# Tuning a minibinder against a Burkholderia protein

The target is a carboxymuconolactone decarboxylase family protein from the Burkholderia cepacia complex. Its binding site includes helical residues near the N-terminus, a basic loop, and a neighbouring region rich in aromatic side chains.

Target sequence: MERISPLAPEQLSDEQRQVYDAIASGPRKGVRGPLAVWLHRPRLAACAQALGQYCRYDSSVPPRLSELVILSMGRHWLAEYEWAAHKPFALEAGLSIDVIDAIRDGVEPPFVRDDERLVHAFVKQLHERHEIDDALYAALVDTLGEGAVVDLVGIAGYYTLISMTIKVFNVPPPAGVAPELPATHG

The starting binder has 66 residues, forming two helices and a short C-terminal tail: SLRDEMLDLLGARLKATNDEIWANLKIVKSPKSSKKQKKEAKKRIKELAKISKALTEIMFRYNPDV

Predicted complex (target, then binder):
């Protein structure tokens, strides 16, 4: 059960309305899910929405790799909304179903592409060790460039914020989408 | 694509609906509005709020992007 109700349009303050319009007029076309939660705090929503729009639509990281990070965040946090929303985008962006299924199951994915393997290792080391090996950092820079590694941190951070919001407020996944993630972290 | 065109149409309809809600809120809050005008505006807001909620739910189903 959701812990906080979405604000109806007539309940919005002037400041909330401005943020609502900025999100709705952009590529998301509306305010829903965790963004609807943030709207209760419009300055937070404005800052987080701006970061999210950059990370989702304008970063230097190819969508195939950014969706890999996003699904990895969804799996790590057991955030069903995040997983359900982004699995179709990941498939469309060219991430293989075998890799996606392995991420879901918490097992080492059968990477064919080195950039995918490196980005997955990046997320895994950050979550498990809270740091990145010098060799992994060097390989990421050689493969993607220094600016893209900065963007990877931004994407991982934004989708951690998304995941935490989903979990704290019990944000439900889209209606009619069966849950895929395990009940516990396993 | 057809999906993108549908989302653009729904988004435009949602924006128009919300803009009309906010225009009616201005009427409700204005000291220049008569009691009759305020009553009609409040009724219109309730009607439009149902439409806005329905459009939001439809768009959520087809575009959950965050």
């Amino acid at each position: 059960m959701e812990r906080i109700s979405p604000l109806a349009p007539e309940q919005l303050s002037d400041e909330q309305r401005q943020v609502y319009d900025a999100i709705a007029s952009g590529p998301r076309k509306g305010v829903r899910g965790p963004l609807a939660v943030w709207l209760h705090r419009p300055r937070l929503a404005a800052c987080a929405q701006a970061l999210g729009q950059y990370c989702r639509y304008d970063s230097s990281v190819p969508p195939r790799l950014s969706e890999l990070v996003i699904l990895s965040m969804g799996r790590h946090w057991l955030a069903e909304y995040e997983w359900a929303a982004h699995k179709p985008f990941a498939l469309e962006a060219g991430l293989s179903i075998d890799v996606i299924d392995a991420i879901r199951d918490g097992v080492e994915p059968p990477f064919v592409r080195d950039d995918e393997r490196l980005v997955h290792a990046f997320v895994k080391q950050l979550h498990e060790r809270h740091e990145i090996d010098d060799a992994l950092y060097a390989a990421l820079v050689d493969t993607l460039g220094e600016g893209a590694v900065v963007d990877l941190v931004g994407i991982a951070g934004y989708y951690t914020l998304i995941s935490m919001t989903i979990k704290v407020f019990n944000v439900p996944p889209p209606a009619g989408v069966a849950p895929e993630l395990p009940a516990t972290h396993g | 694509s057809l999906r993108d065109e549908m989302l653009d149409l729904l988004g435009a309809r949602l924006k128009a609906t919300n803009d009309e809600i906010w225009a009616n809120l201005k009427i409700v809050k204005s000291p220049k509005s008569s009691k009759k005008q305020k009553k009609e505006a409040k009724k219109r807001i309730k009607e439009l709020a149902k439409i806005s909620k329905a459009l939001t739910e439809i768009m959520f189903r087809y575009n959950p992007d965050v």

Every structure and binding effect here is computed, and none is measured. Each variant is built on, and compared with, the working design, meaning the best so far.

## 1. I45L and A49L

Q: Is the I45L/A49L variant a weaker or stronger partner for the target?

A: Neither, by prediction, so it is set aside. In the binder's second helix, L45 gives up isoleucine's packing against target E10, while L49 reaches it better than alanine does. The changes may offset each other.

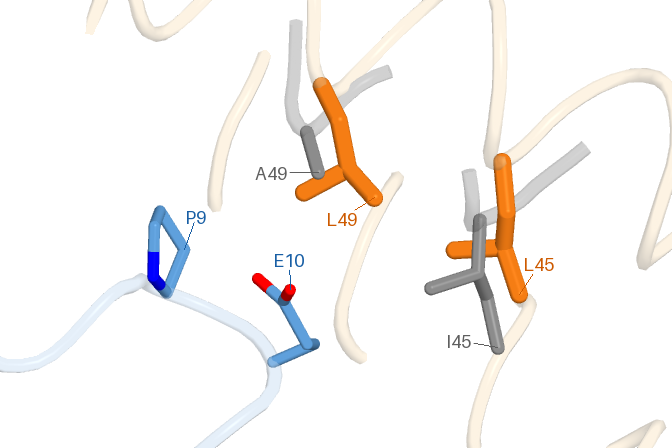
I45L and A49L near target P9 and E10, with old side chains gray, new ones orange and target residues blue. Dashes in these pictures mark polar contacts in a single prediction; some don't hold up in repeat predictions, and the text doesn't count them.

## 2. V66T

Q: What's the verdict on V66T?

A: Favourable: predicted binding improves, and this becomes the working design. Valine, ending the tail, packs against target P34, L35, Y81 and I162. Threonine leaves P34 and L35 but hydrogen-bonds to target H86 and Y159, keeping the backbone bonds to R28 and Y158. A similarly sized side chain with a hydroxyl seems to suit this partly polar pocket.

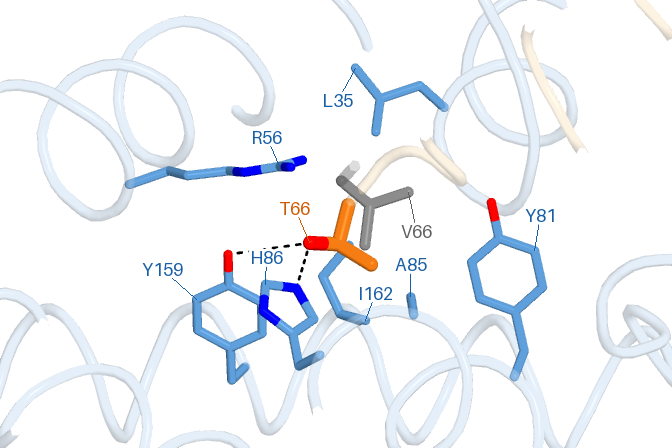
V66T among target L35, Y81, H86, Y159 and I162.

## 3. L25R and D65Y

Q: If we swap in L25R and D65Y, does the binder hold onto the target any differently?

A: Yes, its predicted hold is far weaker, and no reliable bound structure emerges. First-helix L25 normally rests against target E10, while D65 in the tail forms salt bridges with target R28 and R56. Losing that negative charge is a plausible cause, though L25R may contribute.

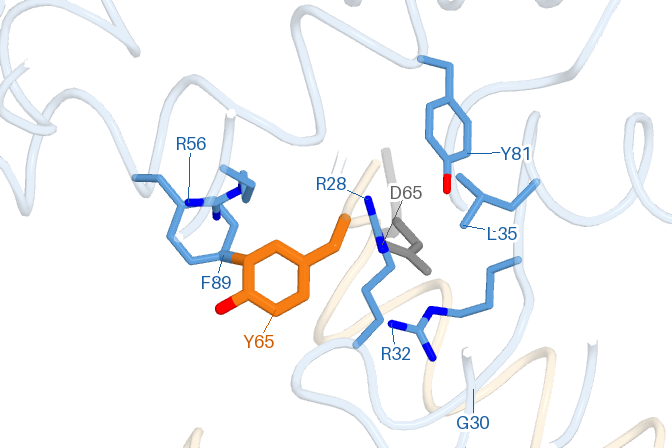
D65Y beside target R28, R32 and R56.

## 4. R3Y and L7W

Q: Do R3Y and L7W make this a weaker binder?

A: Yes, weaker in the model. Early in the first helix, Y3 loses arginine's salt bridge to target E92. Where leucine only grazes target K29, W7 packs against K29 and R32 and hydrogen-bonds to the P27 backbone. However, binder M59 leaves R32, and T66 loses its bond to target Y159, so the new contacts may come at the expense of better ones.

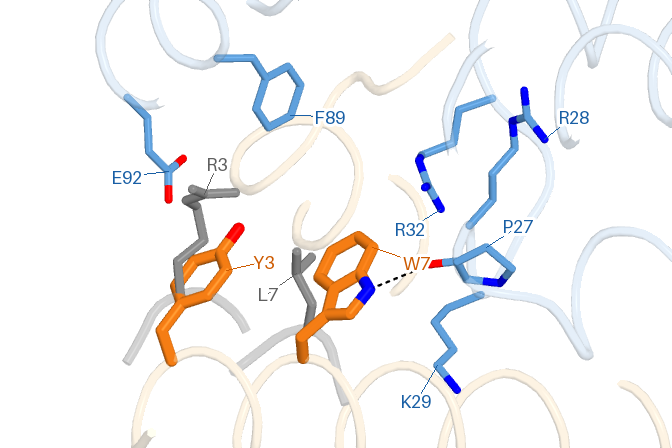
R3Y and L7W with target P27, K29, R32 and E92.

## 5. R61L

Q: Is the R61L variant a weaker or stronger partner?

A: Apparently neither, as computed, and R61 stays. At the end of the second helix, arginine only brushes target P174 and A175, and leucine brushes A175. Such a peripheral side chain probably contributes little.

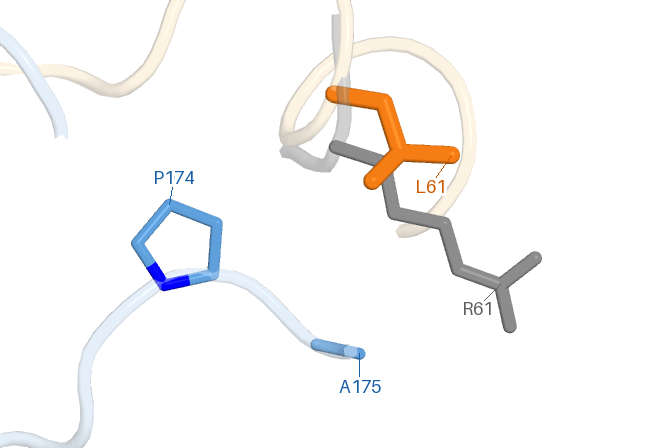
R61L next to target P174 and A175.

## 6. M59L and T66V

Q: What's the verdict on M59L with T66V?

A: Unfavourable, with weaker predicted binding. Second-helix M59 lies against target K29 and R32, whereas the shorter leucine hardly reaches K29. V66 gives up the hydrogen bonds to target H86 and Y159. Since that reverses the gain of variant 2, the effect of M59L itself is uncertain.

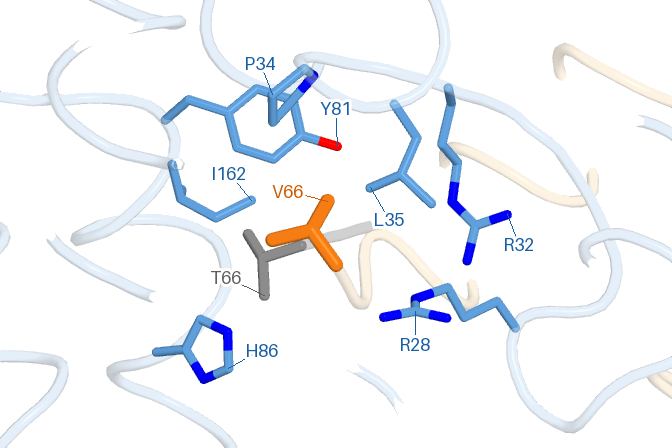
T66V among target P34, L35, Y81, H86 and I162.

## 7. W22R and T66V

Q: With W22R and T66V swapped in, does the binder hold on any differently?

A: Yes, it is predicted to lose much of its hold, with no dependable placement on the target. First-helix W22 spreads across target P9, R17, Y20 and D21 and hydrogen-bonds to the P9 backbone. Earlier designs with V66 dock successfully, so losing tryptophan's broad ring is the likelier cause.

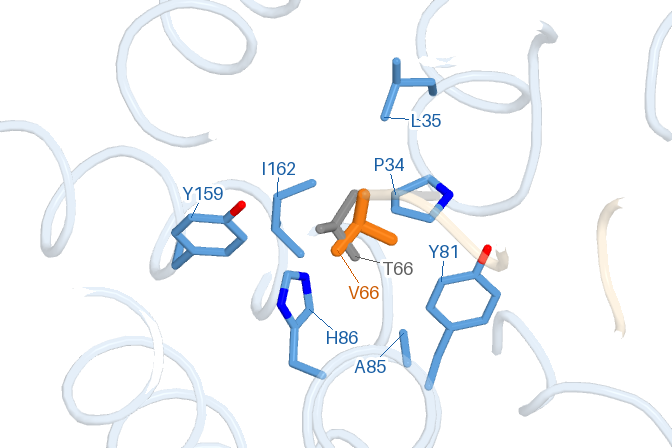
T66V near target Y81, H86, Y159 and I162.

## 8. D8G

Q: Does D8G weaken the binder?

A: No, predicted binding is about the same, and D8 is retained. This first-helix aspartate forms a salt bridge with target K29 in the starting model, but in the working design it makes only glancing contact, as does glycine. The pairing looks dispensable.

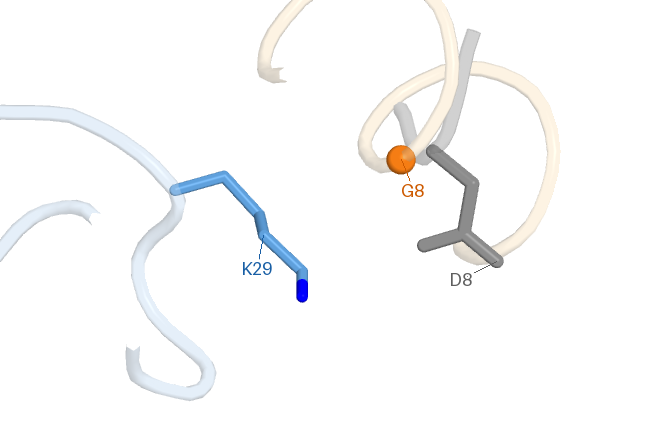
D8G beside target K29.

## 9. R3I and I45M

Q: Is the R3I/I45M variant a weaker or stronger partner?

A: Weaker, the prediction suggests. I3 cannot form arginine's salt bridge with target E92. Position 45 only skims target E10 with either side chain, and binder L25 loses its packing there. The missing bridge echoes variant 4, but neither variant isolates it.

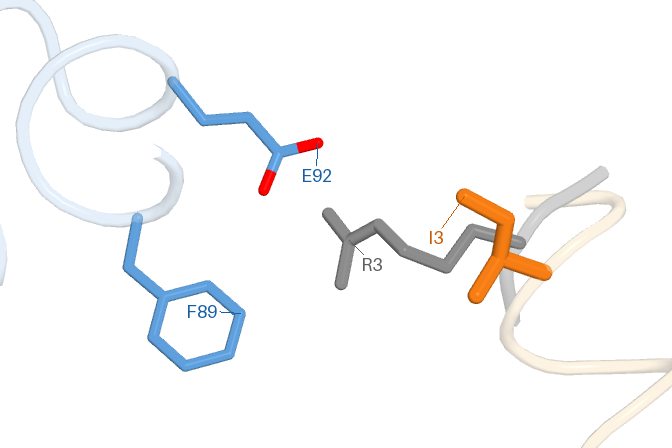
R3I near target F89 and E92.

## 10. P64V and D65W

Q: What's the verdict on P64V with D65W?

A: Very unfavourable for predicted binding, with no trustworthy model of the complex. In the tail, P64 normally nestles against target Y81, A85 and P174, and D65 pairs with target arginines. Valine removes proline's backbone constraint, while tryptophan replaces charge with bulk. Either could dislodge the tail.

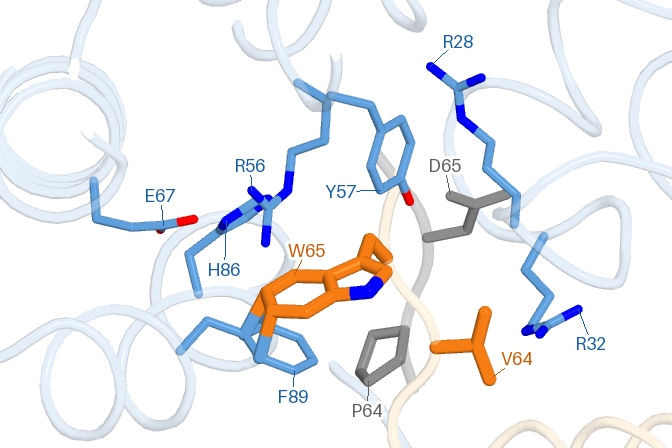
P64V and D65W near target R28, R32, R56 and F89.

## 11. N63S

Q: If we swap in N63S, does the hold change?

A: Not really; it is modelled much as before, and the mutation is not kept. At the start of the tail, serine loses asparagine's hydrogen bond to target R56 but preserves the backbone bond to R32. The side-chain bond seems to matter little.

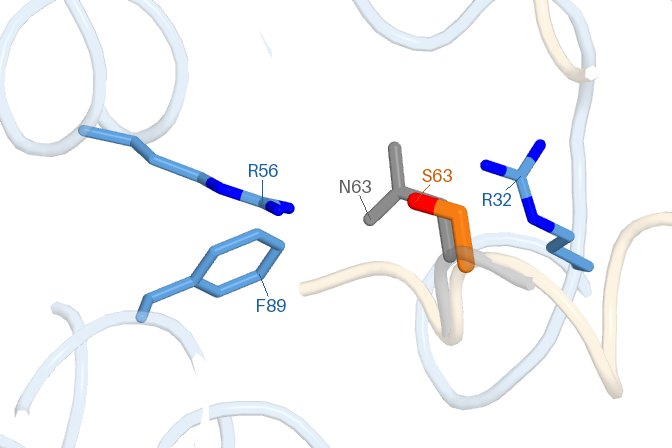
N63S with target R32, R56 and F89.

## 12. I21M

Q: Does I21M make this a weaker binder?

A: Yes, it is predicted to be weaker. Both side chains pack against target P9 and E10, but the neighbours in the first helix change: binder N18 leaves P9, and W22 loses its bond to the P9 backbone. Compact, branched isoleucine may seat this helix better than flexible methionine.

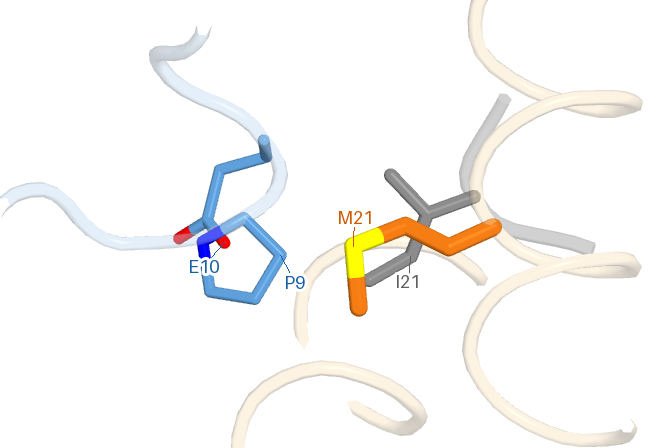
I21M against target P9 and E10.

## 13. N63F and P64G

Q: Is the N63F/P64G variant a weaker or stronger partner?

A: Stronger, the model indicates, and it becomes the working design. F63 keeps the backbone bond to target R32 and drops the bond to R56, while G64 loses proline's snug packing. Binder F60 shifts from target P173 and P174 to G33 and P172, and binder R61 bonds to the target's A175 backbone. These contacts don't clearly explain the gain. The R3 bridge to target E92 also disappears, so it is evidently not essential.

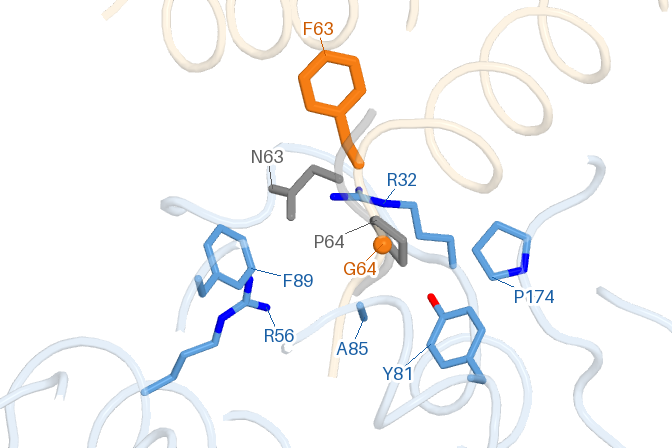
N63F and P64G near target R32, R56, Y81, A85 and P174.

## 14. W22N and T66W

Q: What's the verdict on W22N with T66W?

A: Strongly unfavourable: predicted binding falls sharply, and no convincing docked structure remains. Asparagine is too small to cover W22's patch around target P9 and Y20, and tryptophan probably crowds the pocket where T66 meets target H86 and Y159. Their separate effects are unknown.

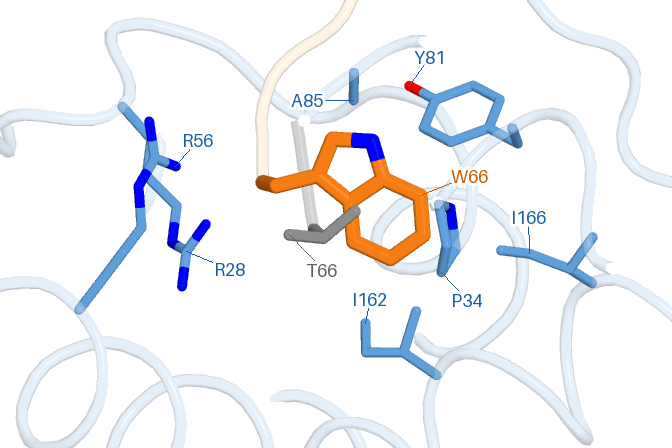
T66W among target R28, P34, Y81 and I162.

## 15. I21W and D65A

Q: If we swap in I21W and D65A, does the binder hold on differently?

A: Yes, its computed hold is far poorer, and its placement is unreliable. Tryptophan may be too large for I21's spot on target P9 and E10. Alanine removes D65's salt bridges to target R28 and R56 without adding bulk, hinting that charge matters there, although D65 is never mutated alone.

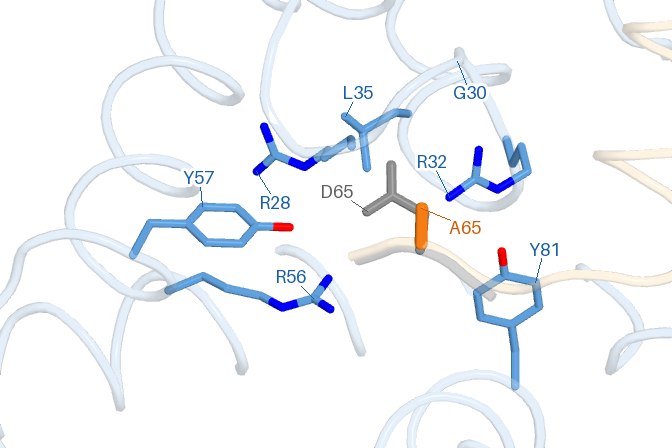
D65A beside target R28, R32 and R56.

## 16. F60N and G64P

Q: Do F60N and G64P make this a weaker binder?

A: No, a much stronger one by prediction, and both enter the working design. Near the end of the second helix, N60 gives up phenylalanine's contacts with target G33 and P172, but still packs against R32 and Y81 and adds a hydrogen bond to Y81. Restored P64 fits against target Y81, A85 and P174 again. A polar partner for the tyrosine and a stiffer tail may both help.

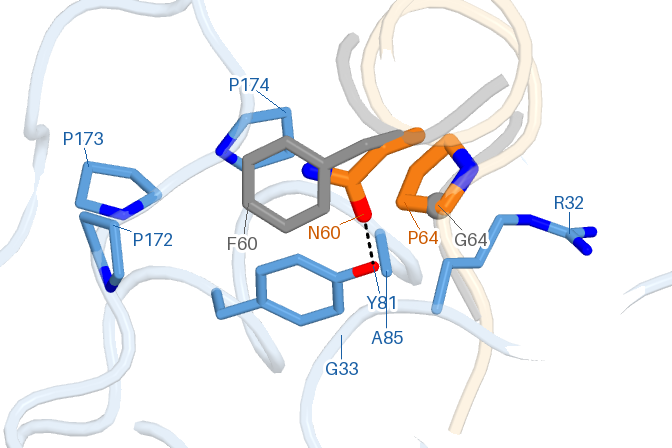
F60N and G64P with target R32, Y81, A85 and P174.

## 17. M59E and T66I

Q: Is the M59E/T66I variant a weaker or stronger partner?

A: Far weaker, according to the model. E59 trades methionine's packing on target K29 and R32 for a salt bridge with R32. I66 touches more of the pocket but cannot hydrogen-bond to target H86 or Y159, and binder D65 loses its bridge to target R28. The added contacts apparently fail to compensate.

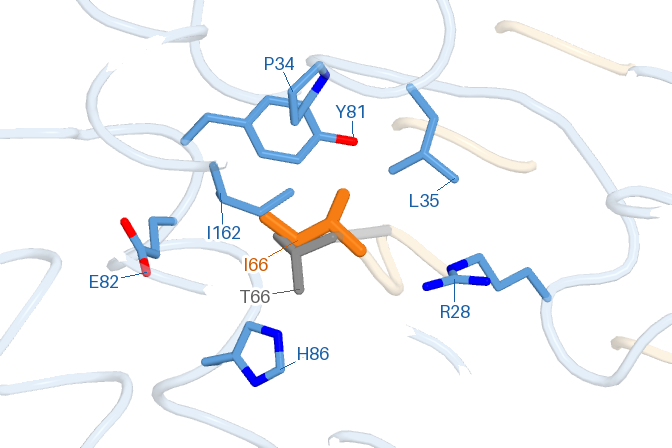
T66I among target P34, L35, Y81, E82, H86 and I162.

## What this target wants

The best design overall is variant 16, which carries F60N, N63F and V66T and is predicted to bind far better than the start, with a confidently modelled interface.

Final sequence: SLRDEMLDLLGARLKATNDEIWANLKIVKSPKSSKKQKKEAKKRIKELAKISKALTEIMNRYFPDT

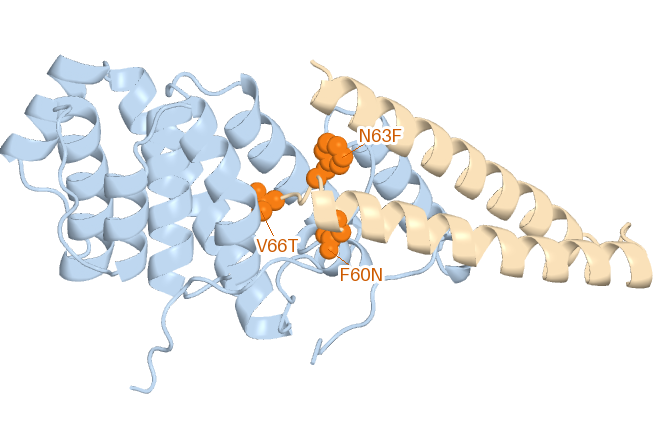
The final complex, with the target pale blue, the binder pale orange and side chains that differ from the start as orange spheres.

The predictions favour two anchors. On the binder's first helix, they favour branched I21 and aromatic W22 over the target patch around P9. In the tail, they favour acidic D65 between target R28 and R56, and small, hydroxyl-bearing T66 facing target H86 and Y159. The best model also sets polar N60 and rigid P64 against target Y81, and the long, nonpolar M59 along target K29 and R32. Of these choices, only I21 and T66 are supported by single mutations.

Binder positions 8, 61 and 63 appear more tolerant. The predictions argue against methionine at 21, replacing W22 or D65, and hydrophobic or bulky residues at 66. They also caution against extra contacts that disturb the tail's polar bonds.